The target was a DUF1653 domain-containing protein from Bacillus, possibly just one domain of it. The site was a stretch of short helices and loops, together with part of a strand and a neighbouring loop, and the binder was a 121-residue nanobody.

Target sequence: MVTCTSIINRKNIVFGVIALPVTEFTGDFVDLRENLVAQDAHTPDGEAIREVRLYCYKGVVFIDREKPHVIYQAEVDYGTDKVWAREVDEFFGMQKLPSGELVKRFVMIETNK

Starting nanobody: QVQLVETGGGSVQAGDSLTLSCAASERTFRADFMGWYRQVPGKEREPVAALFRESGATNYADSVEGRFTISRDNAKNTMYLRMSSLKPEDTAVYYCAAVGFDYWGERYDYWGQGTQVTVSS

Co-folded model of the target and the binder:
């Protein structure tokens, strides 16, 4: 498990798993199991947070979307089943600060001691 | 009780097209995902196509990708399988299936009774 922090929000998160899109599932789809719901980090501003269903098949997590997502938990939610889903390209991507500078959205930090 | 009813099966020639329909008996029925299976006598049932409710994402068996299209009409609560470029190997009983989860996370599977598709050379 890897702890990361948002540059802008300074919130700690735990990087959990990568969920594959259901479009990549190749097994028997009625055997998809586990009914966990993640909060959609791509919910437009001002809208109620969208939820997205996760499935599990033989240890692989799938998401009801068309792109792979990082499933992660914010520090305030540790110990609960409340998790976020964010597209892999955005999670590991850049964001622009108000100054115009591009920075990584999340950076890995060491949590010693 | 929710029932799934397949229609649209029949006999056609190789190269023809056919569209199957799967209707749920209750208008308020919602599934988390739905799909089509097929079975040749003496063999195990195999998945053909799936449609996921939230995203509308689709998934196809390799043997039918590019030839079959799954879709849904939410107003009619009906799922379709448009089959084109049919081959004798597509001959099977086709079943629709739906999977839902209740408030407590309990899984419920629903199956139709099947419709025969026969493709002649």

Numbering runs sequentially along each chain and follows no antibody scheme. All structures and effects here came from computational prediction, and none was measured.

At the start, the binder's F33, Y37, P47 and A50 surrounded target F29, while its V99 and W111 lay against target V30. CDR2 reached from target V22 to D64, and binder D32 formed a salt bridge with target R53. Each step changed the parent sequence, meaning the best design up to that point.

The first step was A57P in CDR2, where the alanine had only grazed target V22, T23, R65 and E66. The variant ranked worse. Proline packed on target T23, but the pose shifted and the backbone hydrogen bond from binder E54 to target D64 was lost. The rigid ring probably distorted the loop.

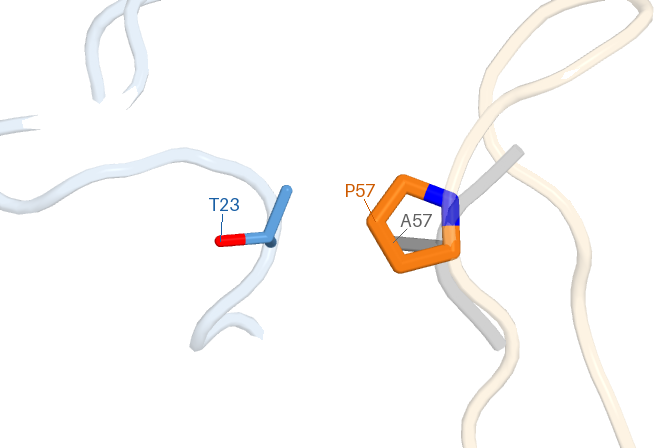
A57P near target T23, with the old binder laid onto the new pose (old side chain gray, new one orange, target residues blue). These views use one predicted model apiece and draw its polar contacts as dashes; a bond that most other predictions lack is treated as absent in the text.

Next came A97H, at a CDR3 position with no steady target contact. Predicted affinity rose, and this became the parent sequence. The histidine only brushed target V30, so any benefit was probably indirect. Binder F52 and N59 gained packing on target F29, and binder F101 on target Y55, although binder Y37 lost its packing on target F29 and V30.

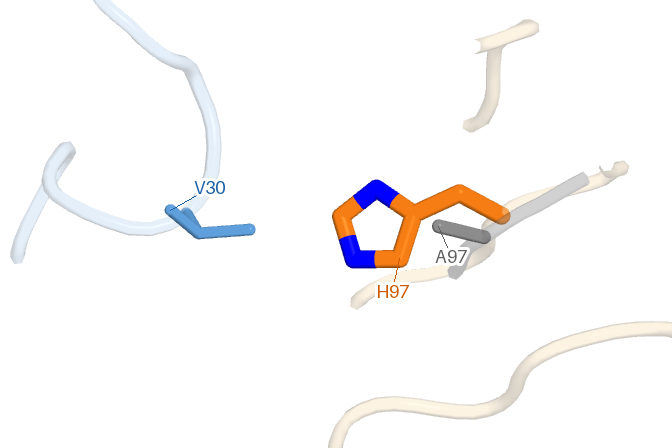
A97H beside target V30.

F52Y added a hydroxyl to a CDR2 ring that had packed on target V22, F29, L32, Y55 and D64. It ranked far worse, and no reliable pose emerged. There were no new contacts to inspect, but a hydroxyl may be costly to bury in such a largely hydrophobic patch.

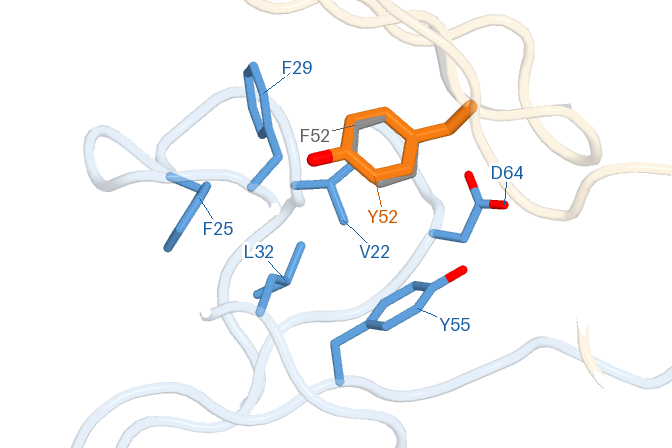
F52Y with target V22, F25, F29, L32, Y55 and D64.

A57N replaced an alanine that by then rested on target E66. Predicted affinity fell sharply. Asparagine packed on target T23 and hydrogen-bonded to D64, but binder E54 and S55 both lost their backbone bonds to that aspartate. The new bond apparently did not make up for dislodging the loop.

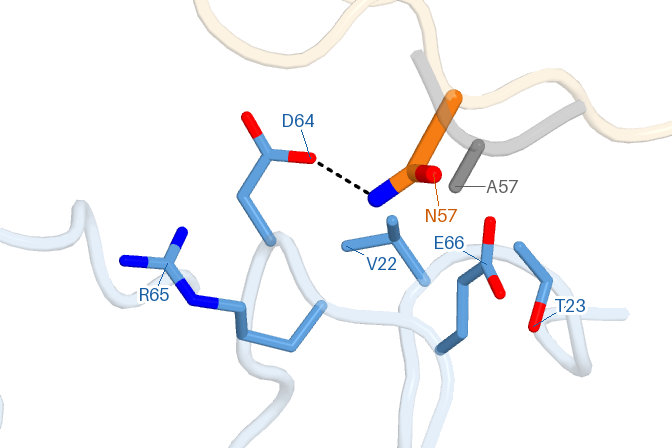
A57N with target V22, T23, D64, R65 and E66.

A57I put a branched hydrophobe in place of the same alanine against target E66. This underperformed badly in silico. Isoleucine packed on target V22, T23, R65 and E66, yet the same backbone bonds to D64 disappeared. With proline, asparagine and isoleucine all disturbing that anchor, the position seemed to have little room beyond a methyl group.

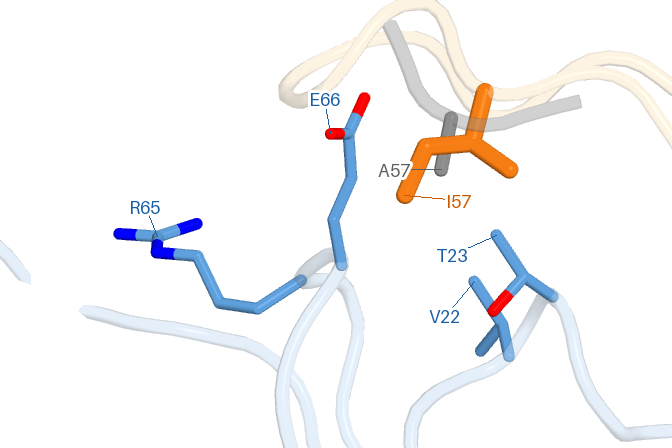
A57I among target V22, T23, R65 and E66.

D32F/S55G/G56Y changed CDR1 and CDR2 together. The aspartate had paired with target R53, the serine had bonded to target D64 through backbone and side chain and packed on R65, and the glycine had skimmed target E66. The design ranked far worse and could not be placed with confidence. Losing the salt bridge, losing the hydroxyl or crowding the turn could each have contributed.

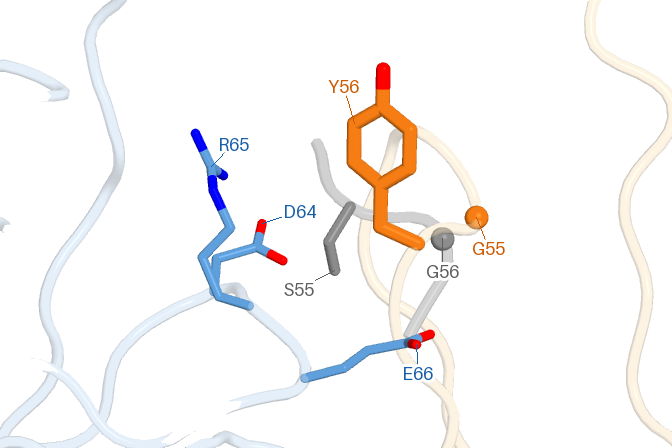
S55G/G56Y near target D64, R65 and E66, with the variant laid onto the earlier design's pose.

E54G removed the side chain of a CDR2 residue that had bonded to target D64 only through its backbone. The variant outperformed the parent sequence in silico and replaced it. Glycine kept the bond and the other contacts were unchanged, so they did not explain the gain. Glycine may simply have let the turn adopt its shape with less strain.

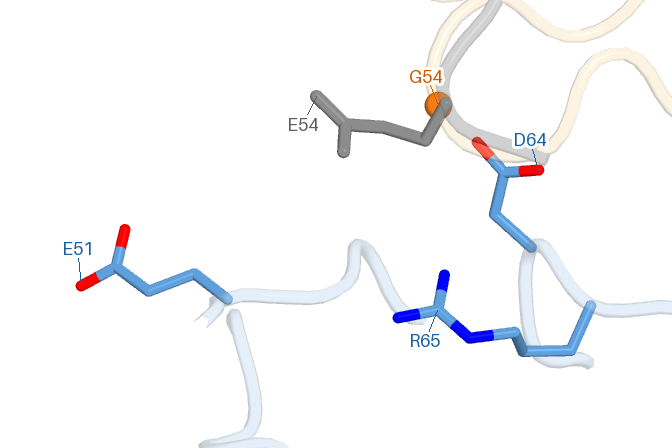
E54G with target E51, D64 and R65.

G54E/S55T/A57I altered the CDR2 residues holding target D64 (G54 and S55) and E66 (A57). Predicted affinity dropped steeply, and the modelled pose was unreliable. The combination undid the previous gain and included an isoleucine that had already done poorly, so it said little about threonine itself.

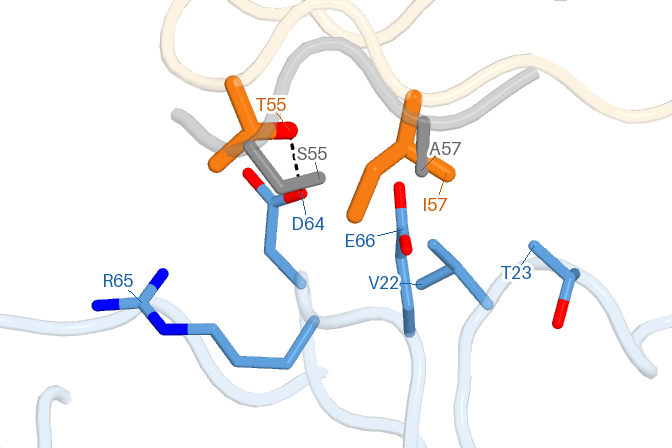
A57I and S55T with target V22, T23, D64, R65 and E66.

In F52W/G54D/R107Q, the phenylalanine had covered target V22, F29, L32 and Y55, and the glycine had bonded to target D64. The CDR3 arginine had hydrogen-bonded to the target backbone at F29, V30 and L32. The result ranked far worse. Tryptophan kept most of the packing but left target F29, and glutamine barely reached target L32 and R33. Aspartate gained a salt bridge with target R65 while sitting close to the like-charged D64. Bulk and repulsion were both plausible causes.

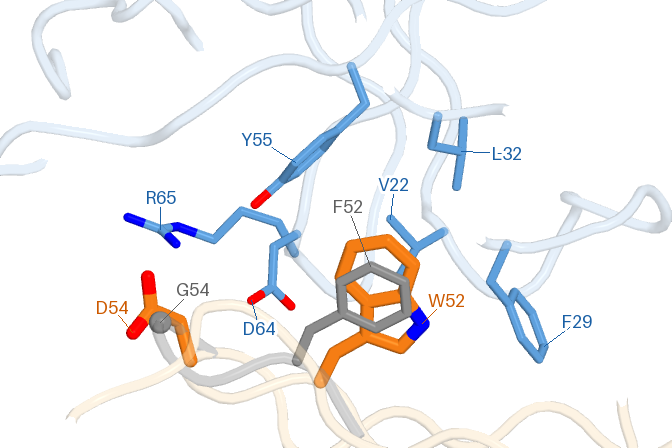
F52W and G54D with target V22, F29, L32, Y55, D64 and R65.

R107Q was then tried alone, removing the arginine's bonds to that backbone and its packing on target V30. Predicted affinity was about unchanged, and the parent sequence stayed. Glutamine packed on target R33 and bonded to the backbone of E34, apparently an even trade. That pointed to binder positions 52 and 54 as the likelier trouble in the preceding step.

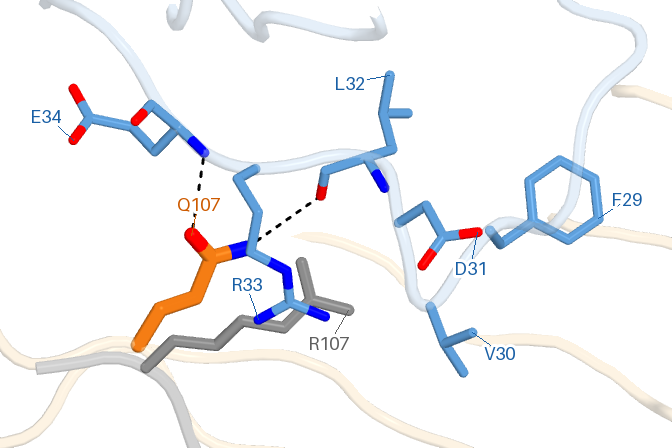
R107Q along target F29, V30, D31, L32, R33 and E34.

F52Y/R53Y/F101L changed the ring on target V22, F29, L32 and Y55, a CDR2 arginine that grazed target D64, and a CDR3 ring on target E34. It underperformed by a wide margin in silico. Binder Y52 no longer packed on target F29, binder Y53 made no more contact than the arginine had, and binder L101 only skimmed target E34 and R53. F52Y had been damaging alone, so the other substitutions could not be judged.

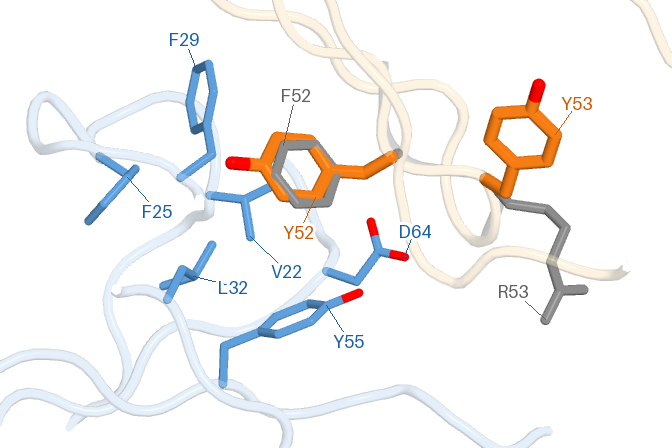
F52Y and R53Y with target V22, F25, F29, L32, Y55 and D64.

G35A/H97A/G105D involved a CDR1 glycine with no steady contact, the histidine brushing target V30, and a CDR3 glycine barely meeting target E34. It ranked better and became the parent sequence, even though it reversed A97H. Binder A35 packed on target F29, binder D105 hydrogen-bonded to target N35, and binder A97 had no steady contact. Binder Y37 also regained its packing on target F29 and V30. Filling a small gap and adding a polar bond may both have helped, but neither was tested alone.

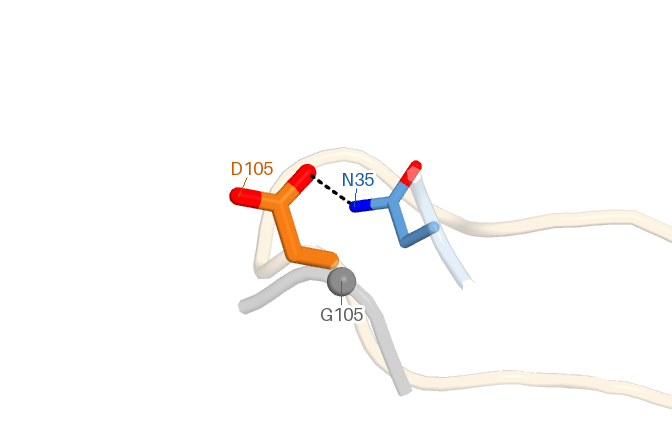
G105D beside target N35.

G54R put a long, positive side chain on the glycine whose backbone bonded to target D64. Predicted affinity fell. The bond survived, but arginine formed no salt bridge, and binder F101 and D105 lost their contacts with target N35. A side chain here may have nudged the whole binder.

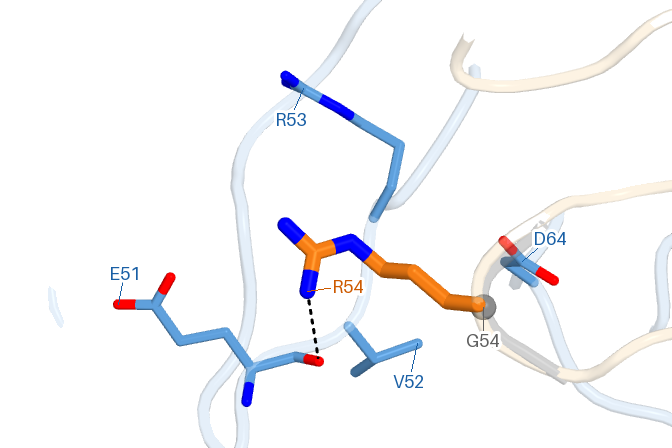
G54R with target E51, V52, R53 and D64.

N59K replaced a CDR2 asparagine that had hydrogen-bonded to the target backbone at V22, T23 and F25 and packed on F29. The variant ranked far worse. Lysine still bonded to target T23 and F25 but missed V22, and binder Y37 lost contacts with target D28 and F29. The short amide, able to both donate and accept hydrogen bonds, probably fitted this backbone better.

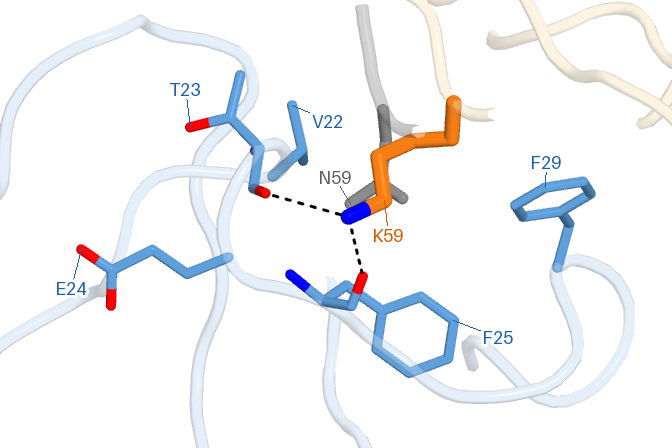
N59K with target V22, T23, E24, F25 and F29.

F33A/A50L/G54K changed a CDR1 ring on target F29, L32 and Y55, a CDR2 alanine on target F29, and the glycine bonded to target D64. Predicted affinity fell a long way, leaving no trustworthy pose. Removing the ring could have opened a cavity and leucine could have crowded target F29, but the effects could not be separated.

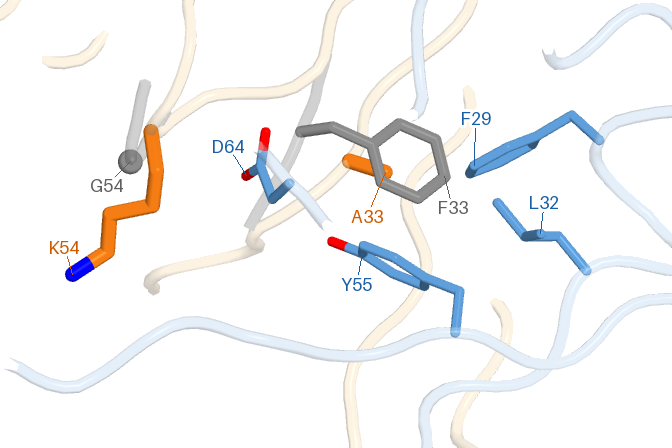
F33A and G54K with target F29, L32, Y55 and D64.

G54E restored the original glutamate in place of the glycine at target D64. It underperformed the parent sequence in silico. As with arginine, the backbone bond remained while the contacts with target N35 vanished. Since opposite charges behaved alike, the preference for glycine probably reflected loop shape or space more than charge.

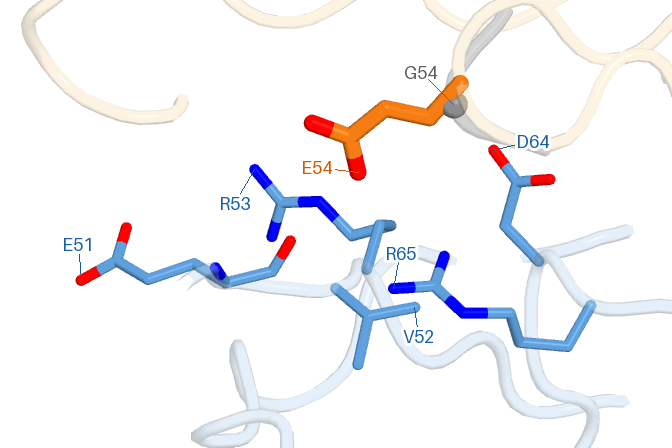
G54E with target E51, V52, R53, D64 and R65.

The best design overall carried G35A/E54G/G105D relative to the start. It ranked far better than the starting nanobody, and its interface was predicted with confidence.

Final sequence: QVQLVETGGGSVQAGDSLTLSCAASERTFRADFMAWYRQVPGKEREPVAALFRGSGATNYADSVEGRFTISRDNAKNTMYLRMSSLKPEDTAVYYCAAVGFDYWDERYDYWGQGTQVTVSS

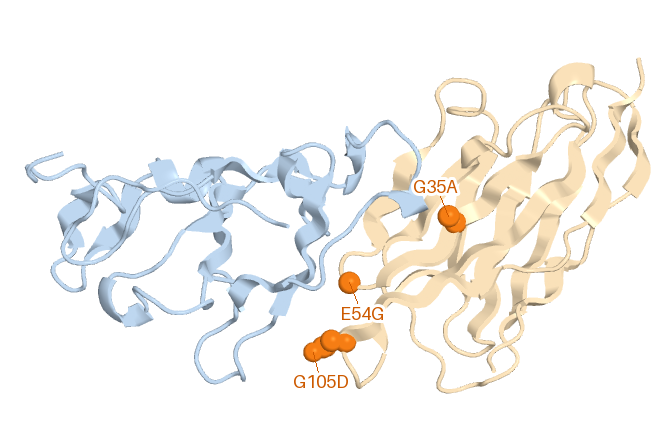
The whole final complex, with the target pale blue, the binder pale orange and the side chains that differ from the start as orange spheres.

Overall, the predictions favored a snug hydrophobic cradle for target F29 and V30, built from binder F33, Y37, P47 and W111 with small alanines at 35 and 50. Beside it, binder position 52 did best as phenylalanine against target V22, L32 and Y55. Tyrosine there fared poorly, as did the combination containing tryptophan.

Around that core, the predictions favored short polar side chains: binder N59 for the target backbone at V22, T23 and F25, binder S55 for target D64, and binder D32 for target R53. Binder D105 added a bond to target N35, though the evidence for both it and binder A35 came from a combined step. Binder position 107 accepted arginine or glutamine.

The clearest things to avoid in these models were lysine at binder position 59 and extra bulk in the CDR2 turn. That turn did best with glycine at 54 and alanine at 57, keeping its backbone bonded to target D64, and the contacts gained by larger side chains did not compensate for disturbing it.